Biochemist: This site asks a binder to handle opposite charges at close quarters: an acidic loop lies beside strands bearing lysine and arginines, with a tryptophan and prolines offering nonpolar surface. The target is a bacterial DUF4160 domain-containing protein, and the binder is a nanobody.

The target sequence is: MPTVMKIGRFRFHFYSDEGAEPPHIHVRCSDGECKFWLSPVTLARNRGIPPHDLREIERLIFEQRQSFVDQYHEYHQ

The starting nanobody is: QWQLVESGGGLVQAGGSLRLSCTASGFTLSIYNNGWYRQTAGNEREWVAFIATNGVLMYADSVKGRFTISRDNAKNTVYLQMNSLKPEDTAVYYCAAKYEEDEGKFHWGQGTPVTVSS

A model of the two together, with the target as the first chain:
């Protein structure tokens, strides 16, 4: 699972077996992990990340949206 | 037991419309992510339209503004309304369902062919 980007304590990455879904990205930190869709940016799944961090993660993903979409397509072909 | 059955494919002239249907049996579609995919010979399936479990609709750039995905929960059926069809839309269209919490596991239909003639 390659790291796409690290911002502070948030680690953004892809999983190899999820290429059939619409573009999305996973985020990990010490509190847990979550998944966001990218087109549009919206929370798909959350496991343990508190709400204030989810809002920060959403903001960061929105700022990087097109880059993450492009990298998603390159990673999954 | 678990089955997704597509229908509504066929031959249509460019600029025309088709409505695809996919009915699930053996499970409830609405608790899954639901999607339409398409495949041409020699290529991998590509997603076309998707309903996430939170209700958000997503479309591939190539079909935005022309295709609309919807679901009728009472009929356990997901639809793809395809307008302004182009020859490039020619493919076998597949219905899919994926439980968000169950990583990597898709349920697929048998496919319904769509041919768009110029």

Structural biologist: The structures and binding effects are all model predictions, so experiments could tell a different story. Numbering runs sequentially along each chain, without an antibody scheme. Each design is compared with the parent sequence, meaning the best one so far.

Biochemist: What do E100->R and G104->R do in the nanobody's CDR3?

Structural biologist: Predicted affinity is lower. Binder E100 forms salt bridges with target K35 and R45, whereas R100 finds no lasting partner, and R104 only grazes target D17 and E18. Binder E101 and F106 also lose their packing against target R45 and A20, respectively. Placing a positive charge against a basic patch is the likely cost.

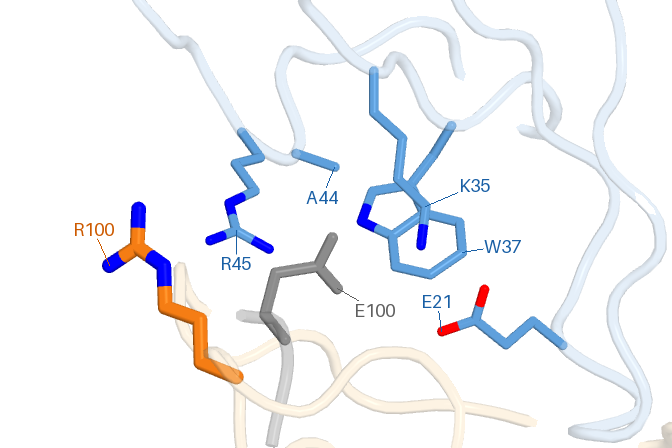
E100->R is shown with target E21, K35, W37, A44 and R45, with the old side chain gray, the new one orange and target residues blue. Throughout, dashed lines are the polar contacts of just the one model drawn; some don't hold up in repeat predictions, and the text doesn't count them.

Biochemist: How about M58->V in CDR2 with K98->Y in CDR3?

Structural biologist: That design is far less likely to bind, by the model. In the parent sequence, M58 rests on target P22 and W37, and K98 pairs with target E21. Valine has less reach and tyrosine has no positive charge, but the new complex cannot be placed reliably, so either could be responsible.

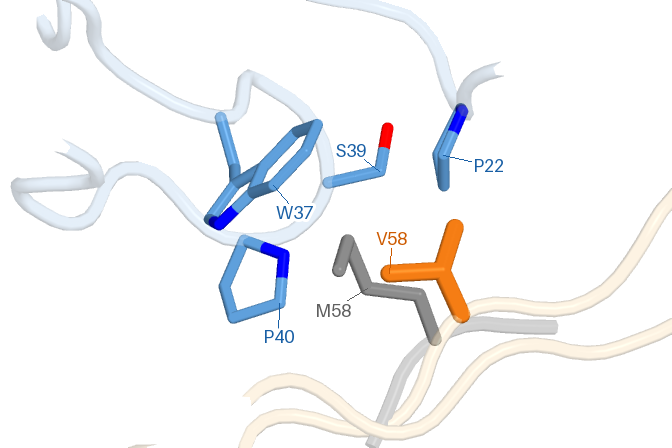
M58->V is shown with target P22, W37, S39 and P40.

Biochemist: And N33->Y in CDR1 with V56->Q in CDR2?

Structural biologist: It is predicted to bind much more weakly. Binder N33 hardly reaches the target, while Y33 meets target E21 and W37 and hydrogen-bonds to K35. However, Q56 keeps only target T42 of valine's two partners, losing P40, and binder N54 loses its hydrogen bond to the target L43 backbone. The disturbance to CDR2 may outweigh the added contacts.

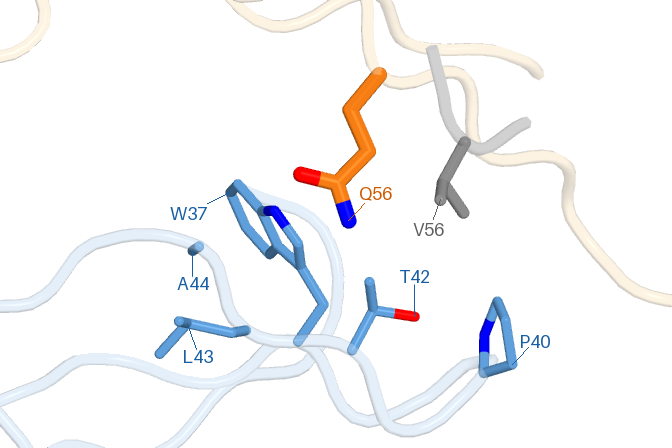
V56->Q is shown with target W37, P40, T42, L43 and A44.

Biochemist: What about F50->W in CDR2 and E103->R in CDR3?

Structural biologist: Together they are predicted to boost binding, and both enter the parent sequence. Binder E103 pairs with target R45 but sits near the like charge of E18. Arginine instead lies against target Y15, D17 and E18, forming a salt bridge with D17, which plausibly suits this acidic loop better. Binder W50 covers target P22 and W37, just as phenylalanine does.

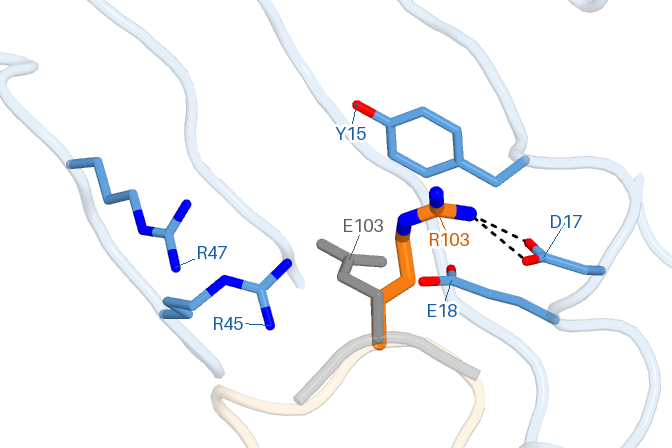
E103->R is shown with target Y15, D17, E18, R45 and R47.

Biochemist: What follows from K98->E and F106->P, both in CDR3?

Structural biologist: Predicted affinity is far lower, and no dependable arrangement of the complex emerges. In the parent sequence, K98 forms a salt bridge with target E21, while F106 lies over A20 and E21. Glutamate would probably repel that acid, and proline removes the aromatic ring while constraining the backbone.

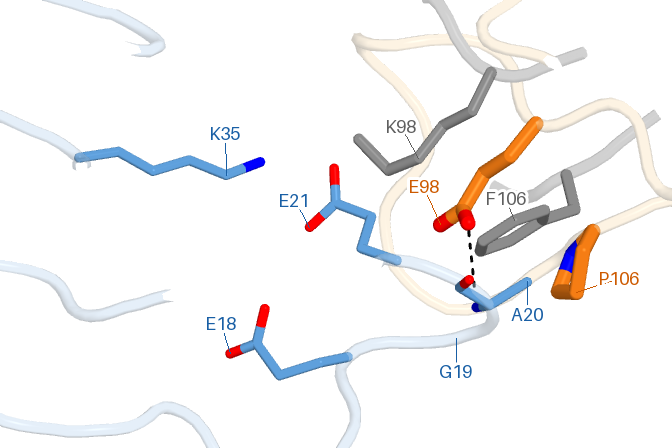
K98->E and F106->P are shown with target E18, G19, A20, E21 and K35.

Biochemist: Suppose the changes are N33->M in CDR1 and M58->I in CDR2?

Structural biologist: By the model, the nanobody is much less likely to bind. Its N33 only brushes target W37, but M58 spans target P22, W37 and S39. Branched isoleucine may fit there less well than flexible methionine, though the new geometry is too uncertain to blame either change.

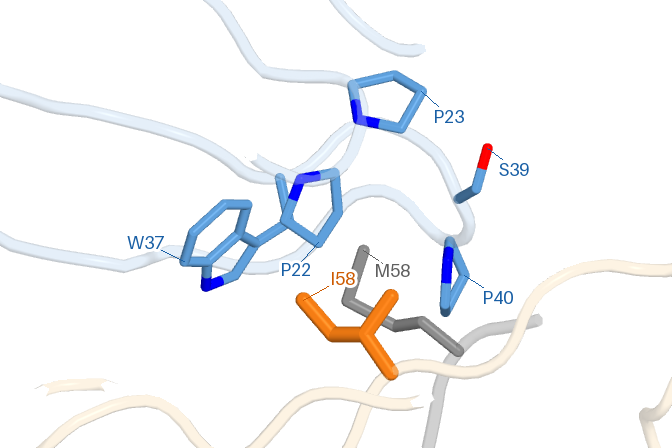
M58->I is shown with target P22, P23, W37, S39 and P40.

Biochemist: How does A52->Y in CDR2 fare with E100->D in CDR3?

Structural biologist: The pair is predicted to diminish binding sharply. Binder A52 sits against target W37, where tyrosine may be too bulky. Aspartate keeps the charge of binder E100 but is one carbon shorter, perhaps too short to bridge target K35 and R45. Both ideas rest on the old contacts, since the new ones are unresolved.

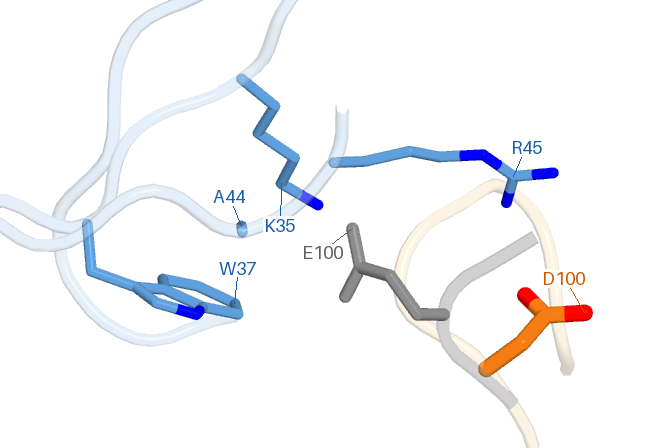
E100->D is shown with target K35, W37, A44 and R45.

Biochemist: What if CDR3 takes two aspartates, Y99->D and R103->D?

Structural biologist: That design is predicted to bind far more weakly. Binder position 99 has no stable contact either way, while D103 gives up arginine's hold on target Y15, D17 and E18. Binder D102 gains salt bridges to target K35 and R45, but binder N54 loses its hydrogen bond to target T42. Leaving the acidic loop without an arginine seems the likeliest problem.

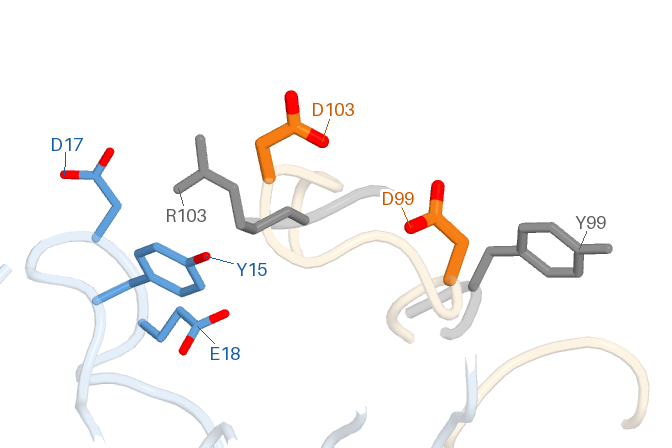
R103->D and Y99->D are shown with target Y15, D17 and E18.

Biochemist: And V56->W in CDR2 with E101->R in CDR3?

Structural biologist: Predicted affinity is much lower. Binder W56 touches target T42 but loses P40. Nearby, binder A52 leaves target W37, and binder N54 loses both hydrogen bonds, suggesting that the large ring displaces CDR2. The E101->R change also trades a salt bridge with target R47 for a like charge beside R45.

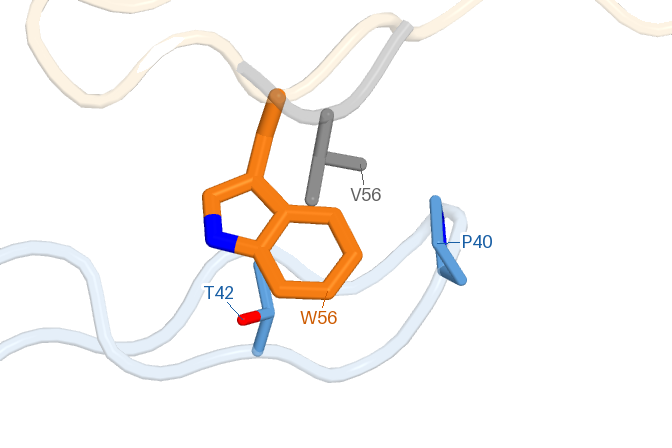
V56->W is shown with target P40 and T42.

Biochemist: What happens with E100->V and R103->A in CDR3?

Structural biologist: The model makes binding far less likely and settles on no convincing complex. Neither new side chain is charged, so neither can replace the salt bridges from binder E100 to target K35 and R45, or from binder R103 to target D17. Presumably CDR3 loses its grip on both charged patches.

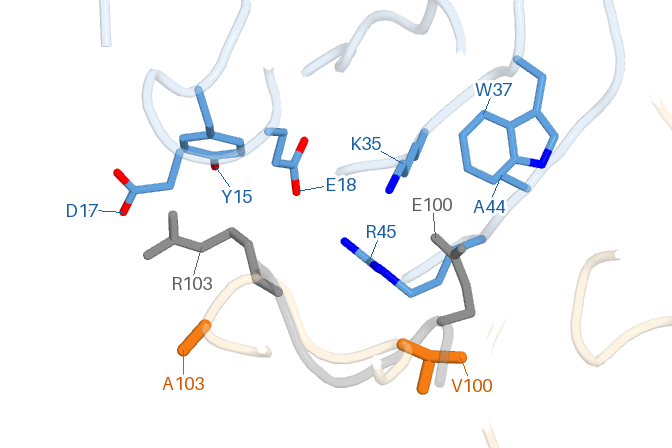
E100->V and R103->A are shown with target Y15, D17, E18, K35 and R45.

Biochemist: How about W50->F in CDR2 together with Y99->D in CDR3?

Structural biologist: Predicted affinity is about the same, and the parent sequence stays as it is. Either ring at binder position 50 covers target P22 and W37, and position 99 remains unengaged. This suggests that position 103 accounts for most of both the earlier gain with F50->W and the earlier loss with Y99->D.

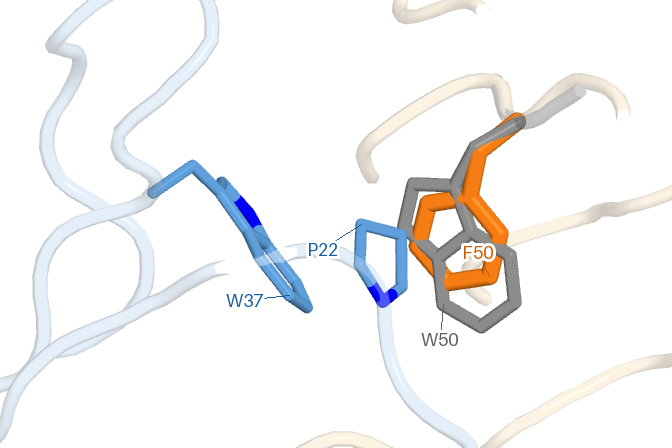
W50->F is shown with target P22 and W37.

Biochemist: What about swapping neighbours in CDR3, with D102->R and R103->D?

Structural biologist: This design is predicted to bind more tightly and becomes the parent sequence. Binder D102 has no steady partner, but R102 lies against target Y15 and forms salt bridges with both D17 and E18, where R103 bridges only D17. The new D103 makes no lasting contact, and binder E100 shifts its packing from target R45 to A44 while keeping its salt bridges. The arginine seems better placed to serve both acids.

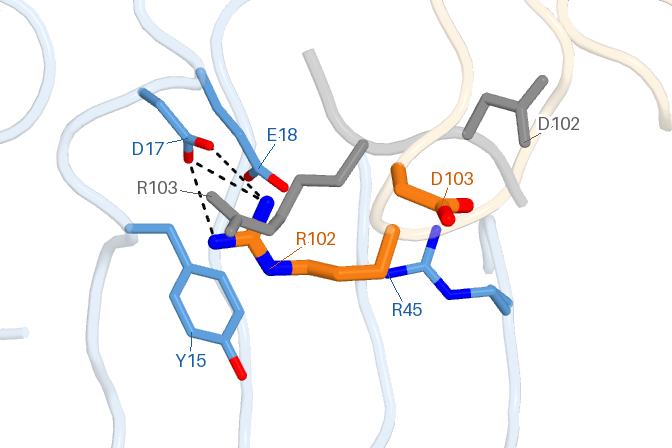
D102->R and R103->D are shown with target Y15, D17, E18 and R45, with the old binder overlaid on the new pose.

Biochemist: From there, what do E100->D and R102->G do in CDR3?

Structural biologist: They are predicted to diminish binding greatly. Glycine removes the side chain that pairs with target D17 and E18, and aspartate shortens the one reaching target K35 and R45. With no trustworthy placement of this nanobody, those remain plausible causes only.

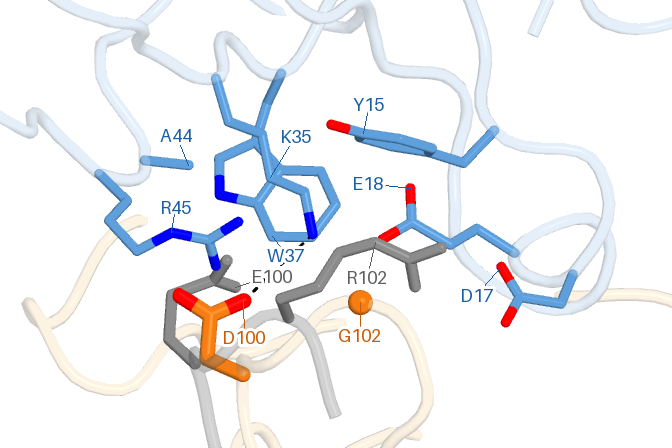
E100->D and R102->G are shown with target Y15, D17, E18, K35 and R45.

Biochemist: And W50->F in CDR2 with R102->Y in CDR3?

Structural biologist: Predicted affinity is far lower. Binder F50 retains the contacts with target P22 and W37, but Y102 abandons target Y15, D17 and E18 and merely skims R47. Since phenylalanine appears tolerated in an earlier design, the missing salt bridges are the stronger suspect.

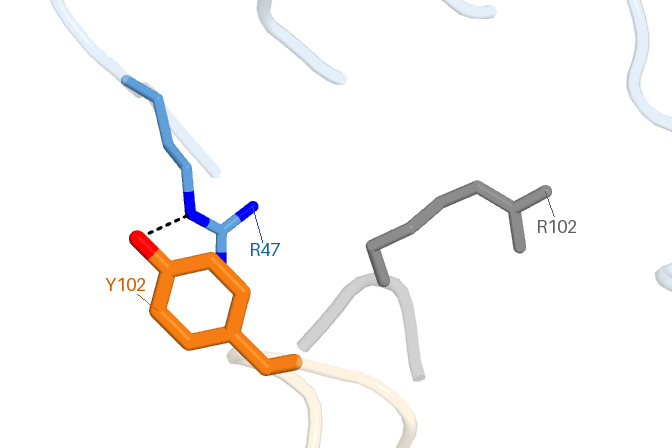
R102->Y is shown with target R47, with the old binder overlaid on the new pose.

Biochemist: What comes of M58->I in CDR2 with R102->N in CDR3?

Structural biologist: The nanobody is predicted to bind much more weakly. Its N102 still meets target Y15 and adds a hydrogen bond to R45, but the salt bridges to D17 and E18 disappear. Binder I58 keeps target P22 and W37 while losing S39 and P40, and binder N54 no longer bonds to target T42. Both loops may contribute to the drop.

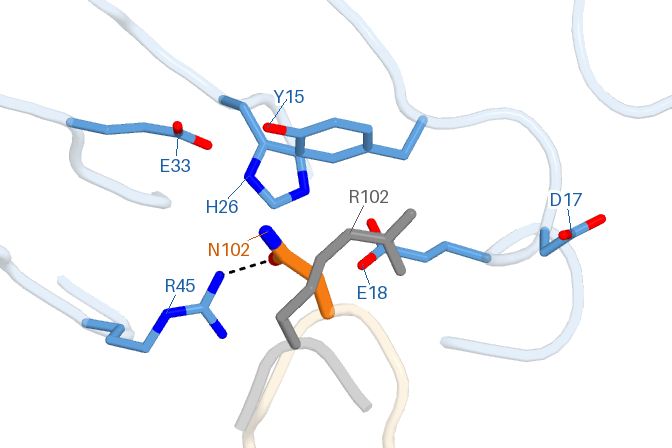
R102->N is shown with target Y15, D17, E18, H26, E33 and R45.

Biochemist: How do W50->F and V56->A fare in CDR2?

Structural biologist: Predicted affinity is lower. Binder F50 again covers target P22 and W37. Valine at binder position 56 nestles against target P40 and T42, whereas alanine scarcely reaches T42, so the loss probably reflects too little nonpolar surface there.

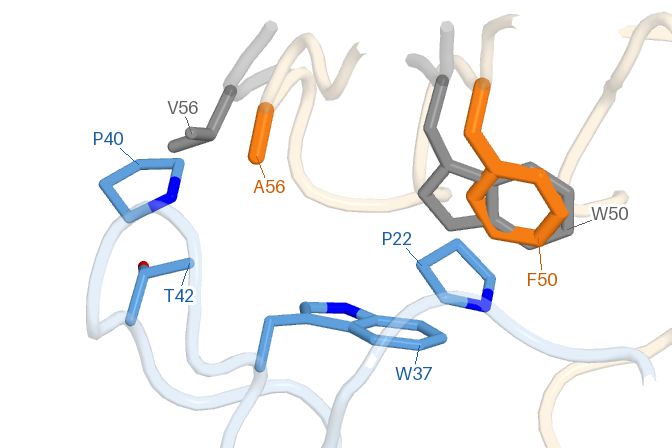
W50->F and V56->A are shown with target P22, W37, P40 and T42.

Biochemist: What about N33->I in CDR1 and A52->S in CDR2?

Structural biologist: This design is much less likely to bind, by the model. Both original binder residues make only glancing contact with target W37 in the parent sequence, and the altered complex has no reliable structure. The contacts do not explain so large an effect.

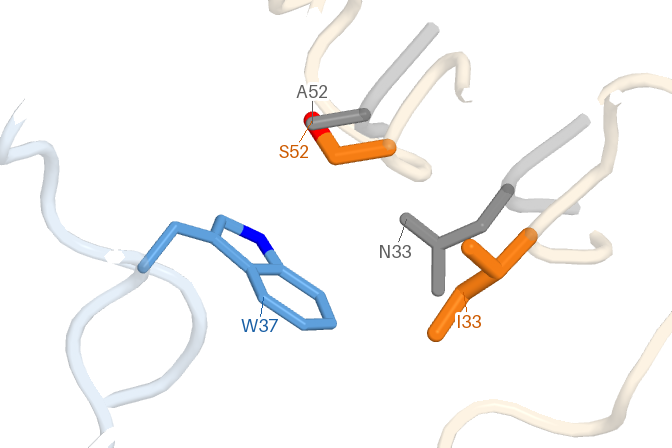
N33->I and A52->S are shown with target W37.

Biochemist: And N54->M in CDR2 with R102->L in CDR3?

Structural biologist: Those changes are predicted to diminish binding substantially. Binder M54 leans on target L43, replacing asparagine's hydrogen bonds to T42 and the L43 backbone. Binder L102 keeps target Y15 but cannot pair with D17 or E18. Nonpolar contact appears to be a poor substitute for these polar interactions, though the two effects cannot be separated.

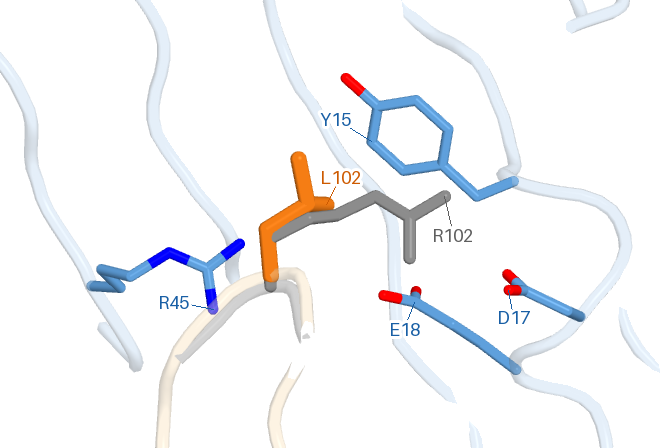
R102->L is shown with target Y15, D17, E18 and R45.

Biochemist: What do A52->V and N54->D do in CDR2?

Structural biologist: The design is predicted to bind more weakly. Binder V52 meets target W37 more fully than alanine does, but D54 loses the hydrogen bonds to target T42 and L43. Asparagine's amide can donate hydrogen bonds, while charged aspartate's side chain only accepts them, which may explain the difference.

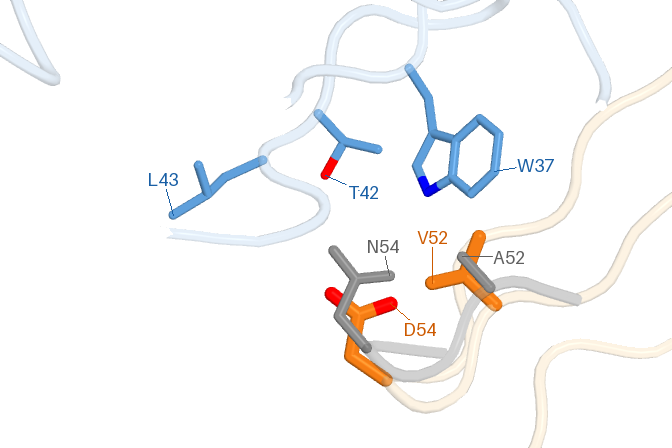
N54->D and A52->V are shown with target W37, T42 and L43.

Biochemist: Which design comes out best overall?

Structural biologist: It is the one carrying F50->W, D102->R and E103->D relative to the start. Its predicted affinity is much higher than the starting nanobody's, and its interface is modelled with confidence.

Its sequence is: QWQLVESGGGLVQAGGSLRLSCTASGFTLSIYNNGWYRQTAGNEREWVAWIATNGVLMYADSVKGRFTISRDNAKNTVYLQMNSLKPEDTAVYYCAAKYEERDGKFHWGQGTPVTVSS

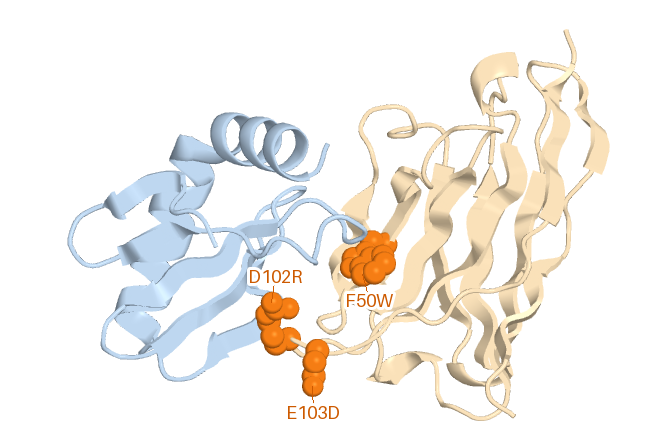
The final complex is shown with the target pale blue, the binder pale orange and side chains that differ from the start as orange spheres.

Biochemist: So what does this target want from a binder?

Structural biologist: The predictions favor a CDR3 that matches each charged patch. Binder R102 serves target D17 and E18, binder K98 pairs with target E21, and binder E100 reaches target K35 and R45. Beside these, binder F106 covers target A20 and E21.

In CDR2, they favor an aromatic ring at 50 and methionine at 58 over target P22 and W37, valine at 56 against target P40 and T42, and asparagine at 54 for hydrogen bonds to target T42 and L43. The binder's framework adds Y37 against target A20 and W47 against target P22 and P23, though no design varies either.

Because the changes come in pairs, individual preferences are inferences. Still, the predictions argue against leaving the acidic loop without an arginine, reversing the binder's charges at 98, 100 or 101, shortening E100, branching at 58, or making 56 much larger, smaller or polar. Every design that replaces binder N33 or A52 also has lower predicted affinity, so even these lightly engaged positions look worth preserving.